Scientist: An arginine stands out among the largely hydrophobic residues of this site, on a YbaB/EbfC DNA-binding family protein from Pseudonocardiaceae.

The target is: MAADESMRQVEDAVELAVRRDEQFTEARRQIDALTATERSPGGAMEVTVGSDGNVLDVRCTDQINTLSPREIADTVRSCVQRAQAGIAREVERILRATAPGDPLTEHLVANAHQAFPAPAPDEPAPEVQTSAPGRRRIGGPGNDGDDPDDDWNGRPVLSRTPR

The starting nanobody is: QVQLVESGGGLVQPGGSLRLSCAASGRLGYYLADIVMAWFRQAPGQGLEAVATIEDYDGSTYYADSVKGRFTISRDNSKNTLYLQMNSLRAEDTAVYYCAAFDVLFRLTDYWGQGTLVTVSS

Predicted complex (target, then binder):
Amino acid sequence: MAADESMRQVEDAVELAVRRDEQFTEARRQIDALTATERSPGGAMEVTVGSDGNVLDVRCTDQINTLSPREIADTVRSCVQRAQAGIAREVERILRATAPGDPLTEHLVANAHQAFPAPAPDEPAPEVQTSAPGRRRIGGPGNDGDDPDDDWNGRPVLSRTPR
Amino acid sequence: QVQLVESGGGLVQPGGSLRLSCAASGRLGYYLADIVMAWFRQAPGQGLEAVATIEDYDGSTYYADSVKGRFTISRDNSKNTLYLQMNSLRAEDTAVYYCAAFDVLFRLTDYWGQGTLVTVSS
């Protein structure tokens, strides 16, 4: 009650821009419901995160038994980072569909990618680098360093970068 | 949890100047926040009056008519610190000044400091 009155008074008294609250209602709902799931190469692990980047679930298969403790730790970090980057991409898509061309949209999109940065290109877990052979095209684009150019985000969305 | 802490209040003569500071600590907002920071004041026996606001993402400002031309709100872009420069102070500027931050888009929440007293007296 009092907080709601204070907020309303601030908006009225100081001409705060009331953003398009109705315009963003559906975006809020979609973003709050987001989850992202990432699987490790080889299928040993699957991680699901929510819209705040929090880990909601971790599942392992028997293939976990082929990994050392260090490899397991690296796999967790990589899966979490990729899942969080997936949240940021979905947030971007929703915001751009909601208010395209709005400077606030670009600001919020930048914040999302800052909160959930994509893994460096060509770094399947290489970001924590598990293998020296970064040049081998191993399996999918997931965790190894087999694609040396800068687009390993794996989501083949890639387009060319600007110059 | 966000904490806002004001400082810089005190006793000053009419026509004088003060600069208030507000340091923010803790997580200031959800990553999808649209934050407006503000100074409010409350004189004895009066309601809360909005003094000045600043939009975080583009620096847009607003001032109450009673302080336009005398007060300036600003932010240190390298710190979580909000300022209010108050010049040409008058007796009617005597009040407790509060720093506030509002998420006005997604979470619709507000954060308040505990206030700093400014007394303008001969």

Colleague: The structures are modeled, and every effect on binding is an estimate that no experiment has tested. Numbering runs sequentially along each chain, without an antibody scheme. Every replacement is made in the best binder so far, the incumbent.

Scientist: Does aspartate in place of Ala33, with serine in place of Asp34, improve binding?

Colleague: No, a regression is predicted. In CDR1, Ala33 grazes target Leu108 and Asp34 rests on target Leu104. The variant has no reliable pose, but moving the charge toward target Leu108 may be costly.

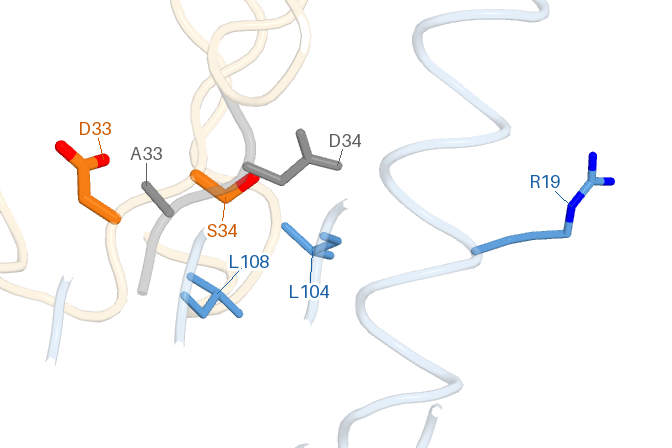
Aspartate in place of Ala33 and serine in place of Asp34, old side chains gray and new orange, with target Arg19, Leu104 and Leu108 in blue. Each close-up shows one of several predicted models, with close polar atoms joined by dashes; a bond that most other predictions lack is treated as absent in the text.

Scientist: True or false: methionine in place of Tyr57, with serine in place of Thr109, changes binding very little.

Colleague: False; predicted binding deteriorates sharply. Tyr57 in CDR2 lies against target Pro103, Leu104 and His107, while Thr109 in CDR3 has no lasting contact. The new contacts are uncertain, but a flexible chain may cover that patch less well than a flat ring.

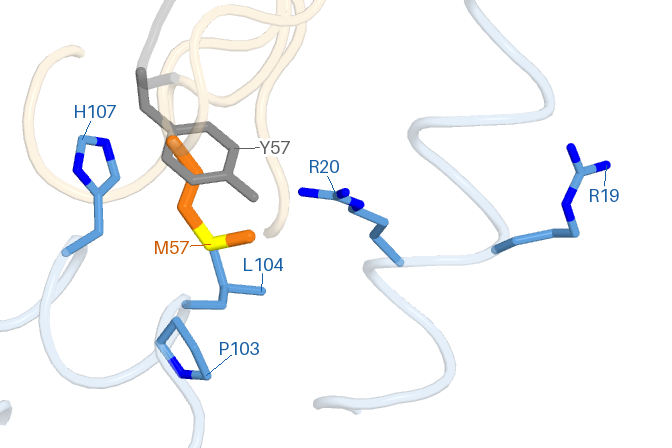
Methionine in place of Tyr57, with target Pro103, Leu104 and His107.

Scientist: Is isoleucine in place of Thr53, with histidine in place of Tyr62, bad news?

Colleague: Yes, very bad news for modeled binding. Within CDR2, Thr53 has no regular partner and Tyr62 only brushes target Ala13. The variant cannot be placed reliably, and such sparse contacts don't explain the loss.

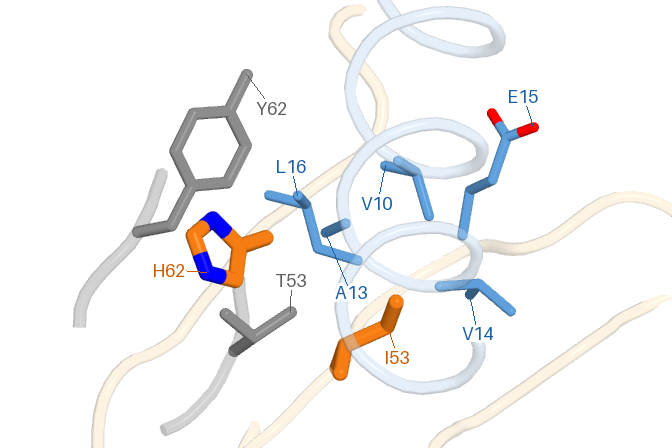
Isoleucine in place of Thr53 and histidine in place of Tyr62, with target Val10, Ala13 and Val14.

Scientist: Does phenylalanine in place of Gly29, with threonine in place of Phe102, disrupt association?

Colleague: Yes, association is expected to suffer. Neither Gly29 in CDR1 nor Phe102 in CDR3 consistently meets the target, and the new pose is unresolved. An effect on loop shape is only a guess.

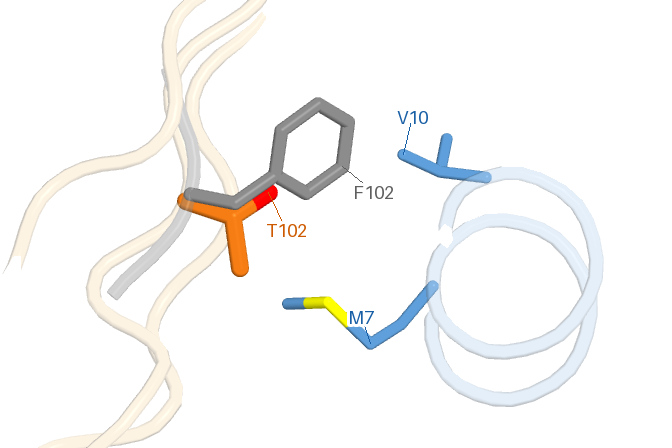
Threonine in place of Phe102, overlaid on the earlier pose, with target Met7 and Val10.

Scientist: Does aspartate in place of Glu55, with isoleucine in place of Leu105, reduce binding?

Colleague: Yes, it reduces predicted binding. Glu55 in CDR2 has no stable contact, but Leu105 in CDR3 leans on target Phe24, and its backbone hydrogen-bonds to target Arg28. Isoleucine branches nearer the backbone and might disturb that fit, though no dependable pose shows it.

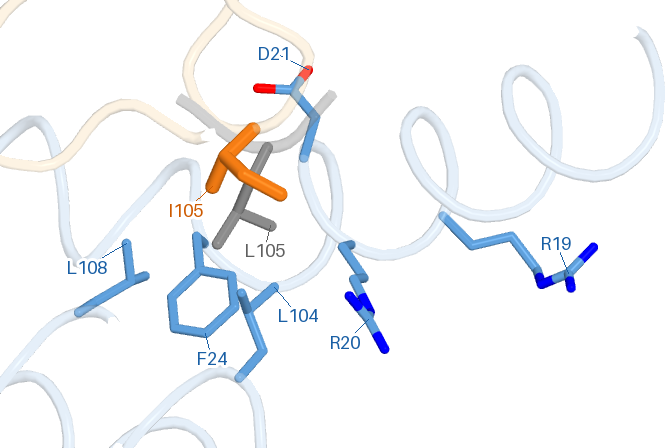
Isoleucine in place of Leu105, with target Asp21, Phe24 and Leu108.

Scientist: Is methionine in place of Tyr57 an improvement alongside tryptophan in place of Phe106?

Colleague: No, it is a large computed regression, with no settled pose. The ring against target Pro103, Leu104 and His107 is gone again. Phe106 in CDR3 sits against target Arg28 and Ile31, where tryptophan may be too bulky.

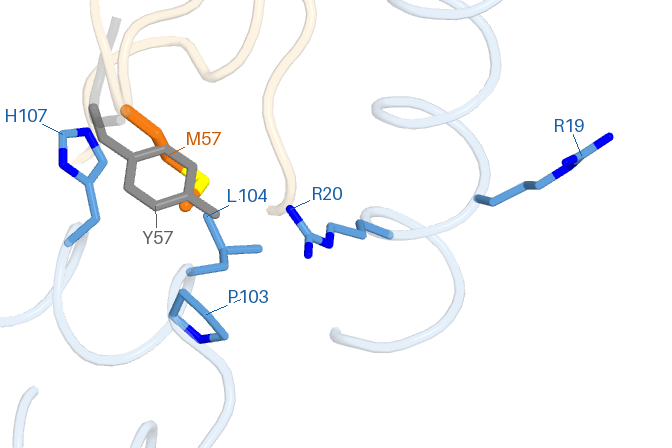
Methionine in place of Tyr57, with target Arg20, Pro103, Leu104 and His107.

Scientist: True or false: tryptophan in place of Ala33, with lysine in place of Tyr62, makes little difference.

Colleague: False; modeled binding deteriorates. The original residues only skim target Leu108 and Ala13, respectively. The variant's placement is uncertain, but tryptophan could crowd CDR1, and lysine brings charge toward a nonpolar spot.

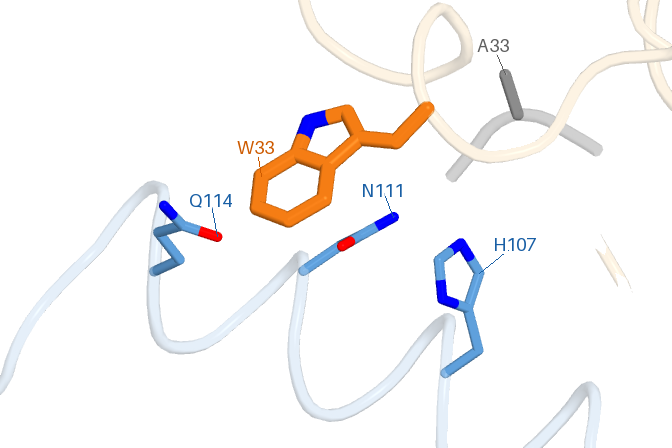
Tryptophan in place of Ala33, overlaid on the earlier pose, with target His107, Asn111 and Gln114.

Scientist: Is glutamine in place of Tyr31, with isoleucine in place of Asp103, bad news?

Colleague: Yes, predicted binding is far worse. Tyr31 in CDR1 nestles against target Ala112, Ala115 and Phe116. It hydrogen-bonds to the backbone of target Ser51, and through its own backbone to target Asn111. Asp103 in CDR3 has no persistent contact. No clear pose emerges, but glutamine probably cannot fill the ring's space.

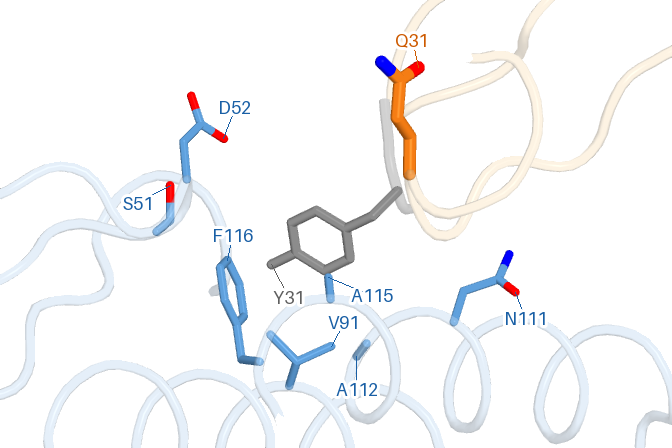
Glutamine in place of Tyr31, overlaid on the earlier pose, with target Ser51, Asn111 and Phe116.

Scientist: Does valine in place of Thr53, with methionine in place of Tyr57, disrupt association?

Colleague: Yes, severely in the prediction, which leaves the pose in doubt. Valine removes a hydroxyl with no steady target partner. Methionine at 57 has now fared badly with different companions, which points to the lost ring without isolating it. The starting design remains the incumbent.

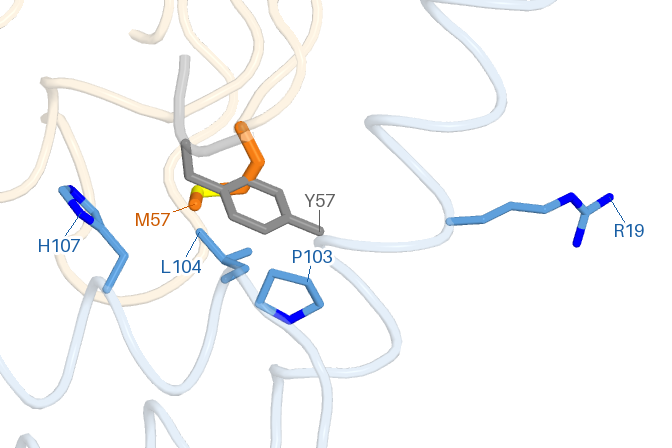
Methionine in place of Tyr57, with target Arg19, Pro103, Leu104 and His107.

Scientist: Does glycine in place of Tyr30, with phenylalanine in place of Tyr57, reduce binding?

Colleague: No, it increases predicted binding, and both replacements enter the incumbent. Phe57 keeps target Pro103, Leu104 and His107 and adds target Arg20, suggesting the ring suffices without its hydroxyl. Gly30 gives up a CDR1 hydrogen bond to target Asp52. The pose shifts, bringing binder Leu32 against target Leu95 and breaking binder Tyr31's backbone bond to target Asn111. Either replacement could be responsible.

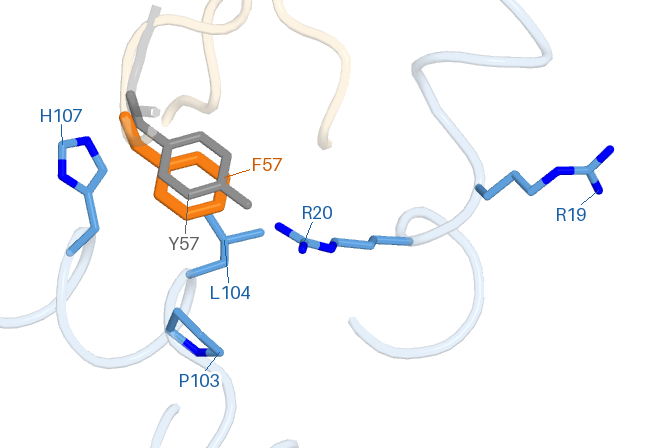
Phenylalanine in place of Tyr57, with target Arg20, Pro103, Leu104 and His107.

Scientist: Does methionine in place of Phe57, with arginine in place of Leu105, improve on that?

Colleague: No, the model gives a regression. Met57 retains only target Leu104, and Arg105 trades packing on target Phe24 for a glancing contact with target Asp21. As the binder shifts, its Tyr31 loses target Ser51, Asn111 and Ala112. Its Leu32 gains packing on target Leu108 and a backbone hydrogen bond to target Arg28, and its Ala50 backbone bonds to target Ser6, apparently without compensating.

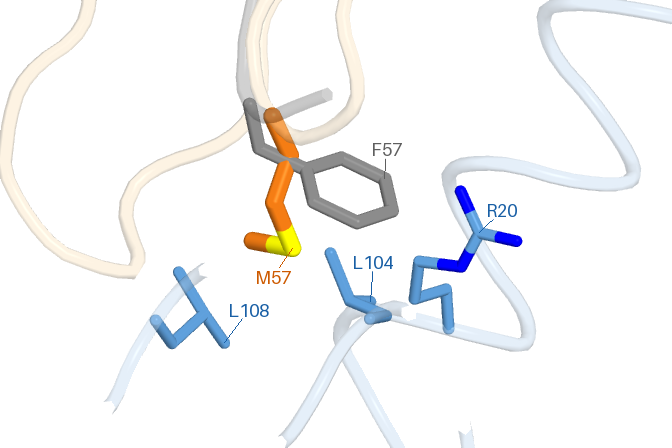
Methionine in place of Phe57, the old binder overlaid on the new pose, with target Arg20, Leu104 and Leu108.

Scientist: True or false: lysine in place of Tyr31, with tyrosine in place of Phe102, hardly changes binding.

Colleague: False; computed binding falls steeply, and no trustworthy pose remains. Phe102 has no regular contact, whereas Tyr31 lies among target Val91, Asn111, Ala112, Ala115 and Phe116. That mostly nonpolar pocket probably suits a charged chain poorly.

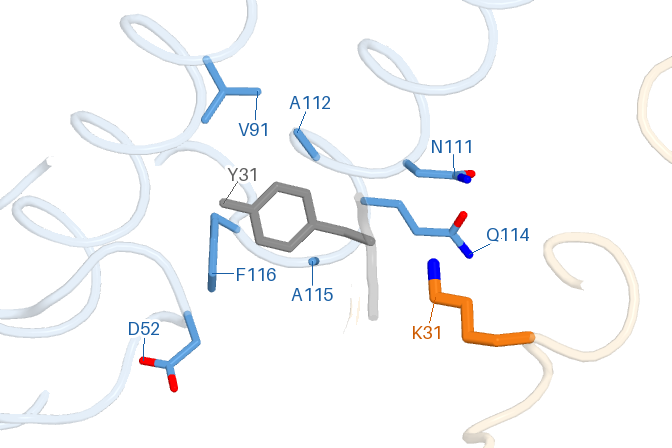
Lysine in place of Tyr31, overlaid on the earlier pose, with target Val91, Ala112 and Phe116.

Scientist: Is alanine in place of Glu55, with phenylalanine in place of the binder's Leu108, bad news?

Colleague: Yes, it's bad news for predicted binding. Position 55 has no lasting contact either way. In CDR3, Leu108 brushes target Arg28, while Phe108 settles on target Val14. Binder Tyr62 gains target Gln9, and binder Leu105 gains the target's Leu108. The added packing leaves the decline unexplained.

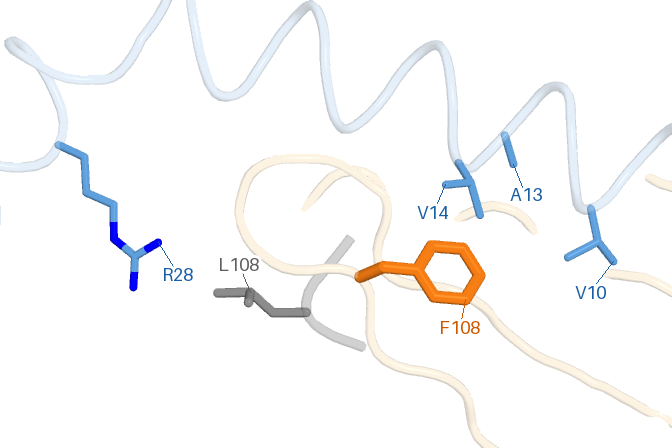
Phenylalanine in place of binder Leu108, with target Val14 and Arg28.

Scientist: Does phenylalanine in place of both Tyr31 and Leu32 disrupt association?

Colleague: Yes, modeled association is badly disrupted. Phe31 lacks the hydroxyl for bonding to the backbone of target Ser51, and Phe32 may overfill leucine's place against target Ile31 and Leu95. The pose is uncertain, and this trial cannot separate those possibilities.

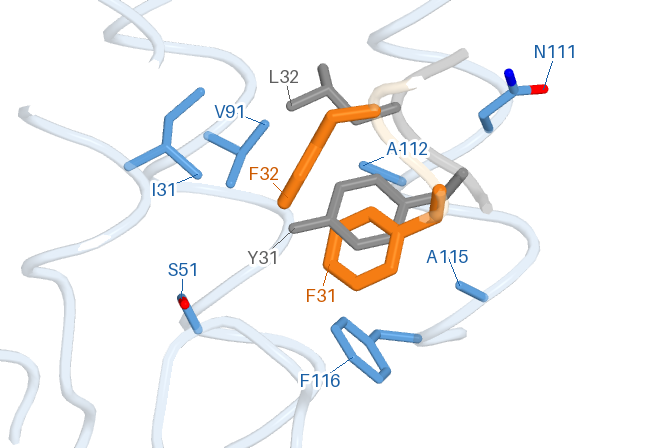
Phenylalanine in place of Tyr31 and Leu32, with target Ile31, Ser51 and Phe116.

Scientist: Does arginine in place of Glu55, with glutamate in place of binder Leu108, reduce binding?

Colleague: No, binding is expected to increase, and this becomes the incumbent. Glu108 turns a faint contact with target Arg28 into a salt bridge, and binder Arg27 gains a hydrogen bond to target Gln114. Position 55, previously without a partner, now puts a positive charge near target Arg20. The salt bridge plausibly outweighs that repulsion, though neither replacement appears alone.

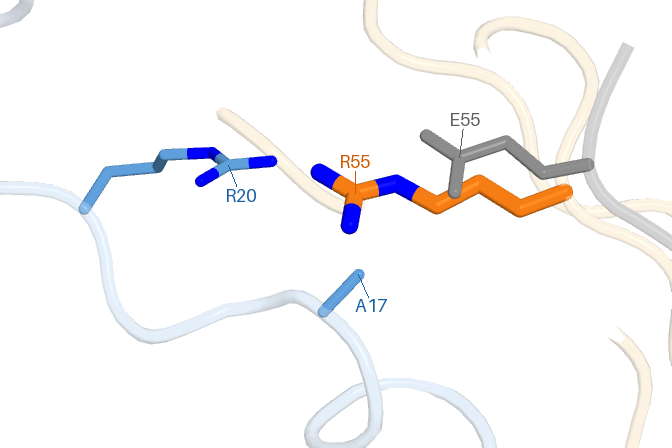
Arginine in place of Glu55, with target Ala17 and Arg20.

Scientist: Is phenylalanine in place of Gly29, with serine in place of Thr53, an improvement?

Colleague: Yes, a predicted improvement, and both carry forward. Position 29 still has no stable contact, and position 53 goes from grazing target Ala13 to grazing target Val14. Binder Arg27 loses hydrogen bonds to target Asn111 and Gln114, and binder Leu105 leaves target Arg20, so contacts don't explain the gain. Phe29 also appears in an earlier losing trial, so context may matter.

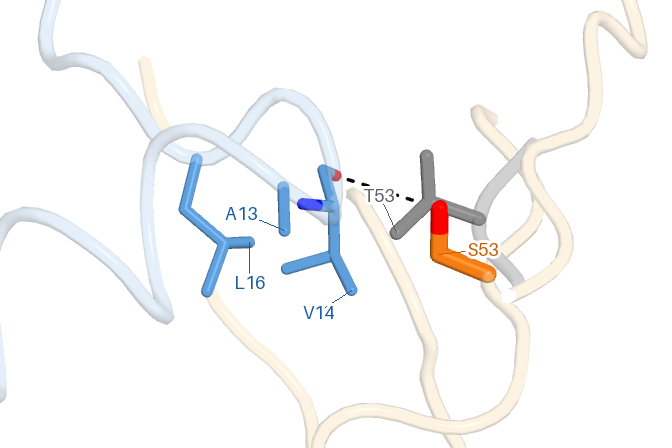
Serine in place of Thr53, with target Ala13, Val14 and Leu16.

Scientist: True or false: isoleucine in place of Phe102, with asparagine in place of Val104, changes little.

Colleague: False; predicted binding deteriorates. In a shifted pose, position 102 gains packing on target Val18, and binder Phe40 on target Val14. Val104 in CDR3 skims target Leu16, Ala17 and Val18, whereas Asn104 skims target Val18 through Asp21. The pair may reshape CDR3 unfavorably, but the contacts give no clear cause.

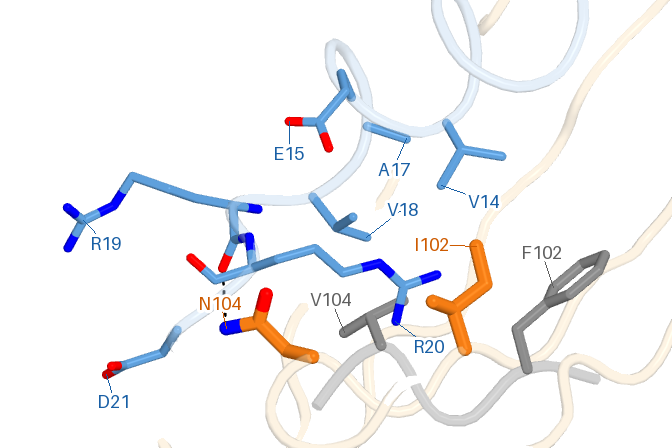
Isoleucine in place of Phe102 and asparagine in place of Val104, with target Val14, Val18 and Asp21.

Scientist: Which design is best overall?

Colleague: The incumbent carrying Phe29, Gly30, Ser53, Arg55, Phe57 and Glu108. Its predicted binding is far better than the start's, with moderate confidence in the interface.

Its sequence is: QVQLVESGGGLVQPGGSLRLSCAASGRLFGYLADIVMAWFRQAPGQGLEAVASIRDFDGSTYYADSVKGRFTISRDNSKNTLYLQMNSLRAEDTAVYYCAAFDVLFRETDYWGQGTLVTVSS

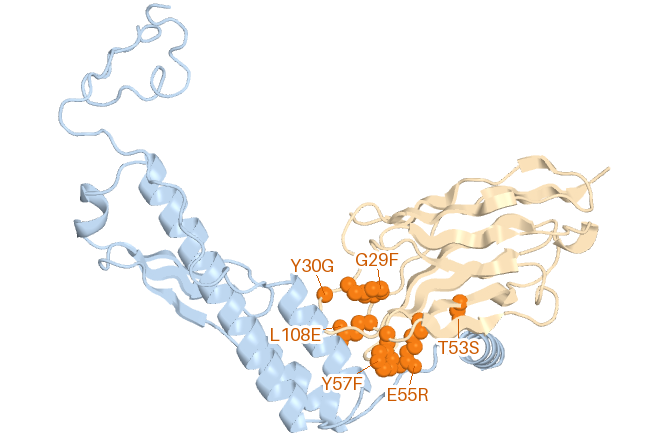
The whole final complex, target pale blue and binder pale orange, with side chains that differ from the start as orange spheres.

Scientist: What does this target want from a binder?

Colleague: The predictions favor hydrophobic packing supported by a few polar links, though paired replacements make each position's role an inference. In CDR1, they favor Tyr31, filling the pocket by target Phe116 and bonding to target Ser51, and Leu32 against target Ile31 and Leu95. In CDR2, they favor an aromatic ring at 57 over target Pro103, Leu104 and His107.

In CDR3, hydrophobic Leu105 and Phe106 cover target Phe24, while Arg107 pairs with target Glu11 and Glu108 with target Arg28. The binder's framework Phe40 adds packing on target Val10, and its Tyr62 on target Ala13 and Val14.

The predictions argue against glutamine or lysine at binder position 31, methionine at 57, and extra bulk at 32 or 33. Nor do they reward packing for its own sake, since several variants gain contacts and still rank lower.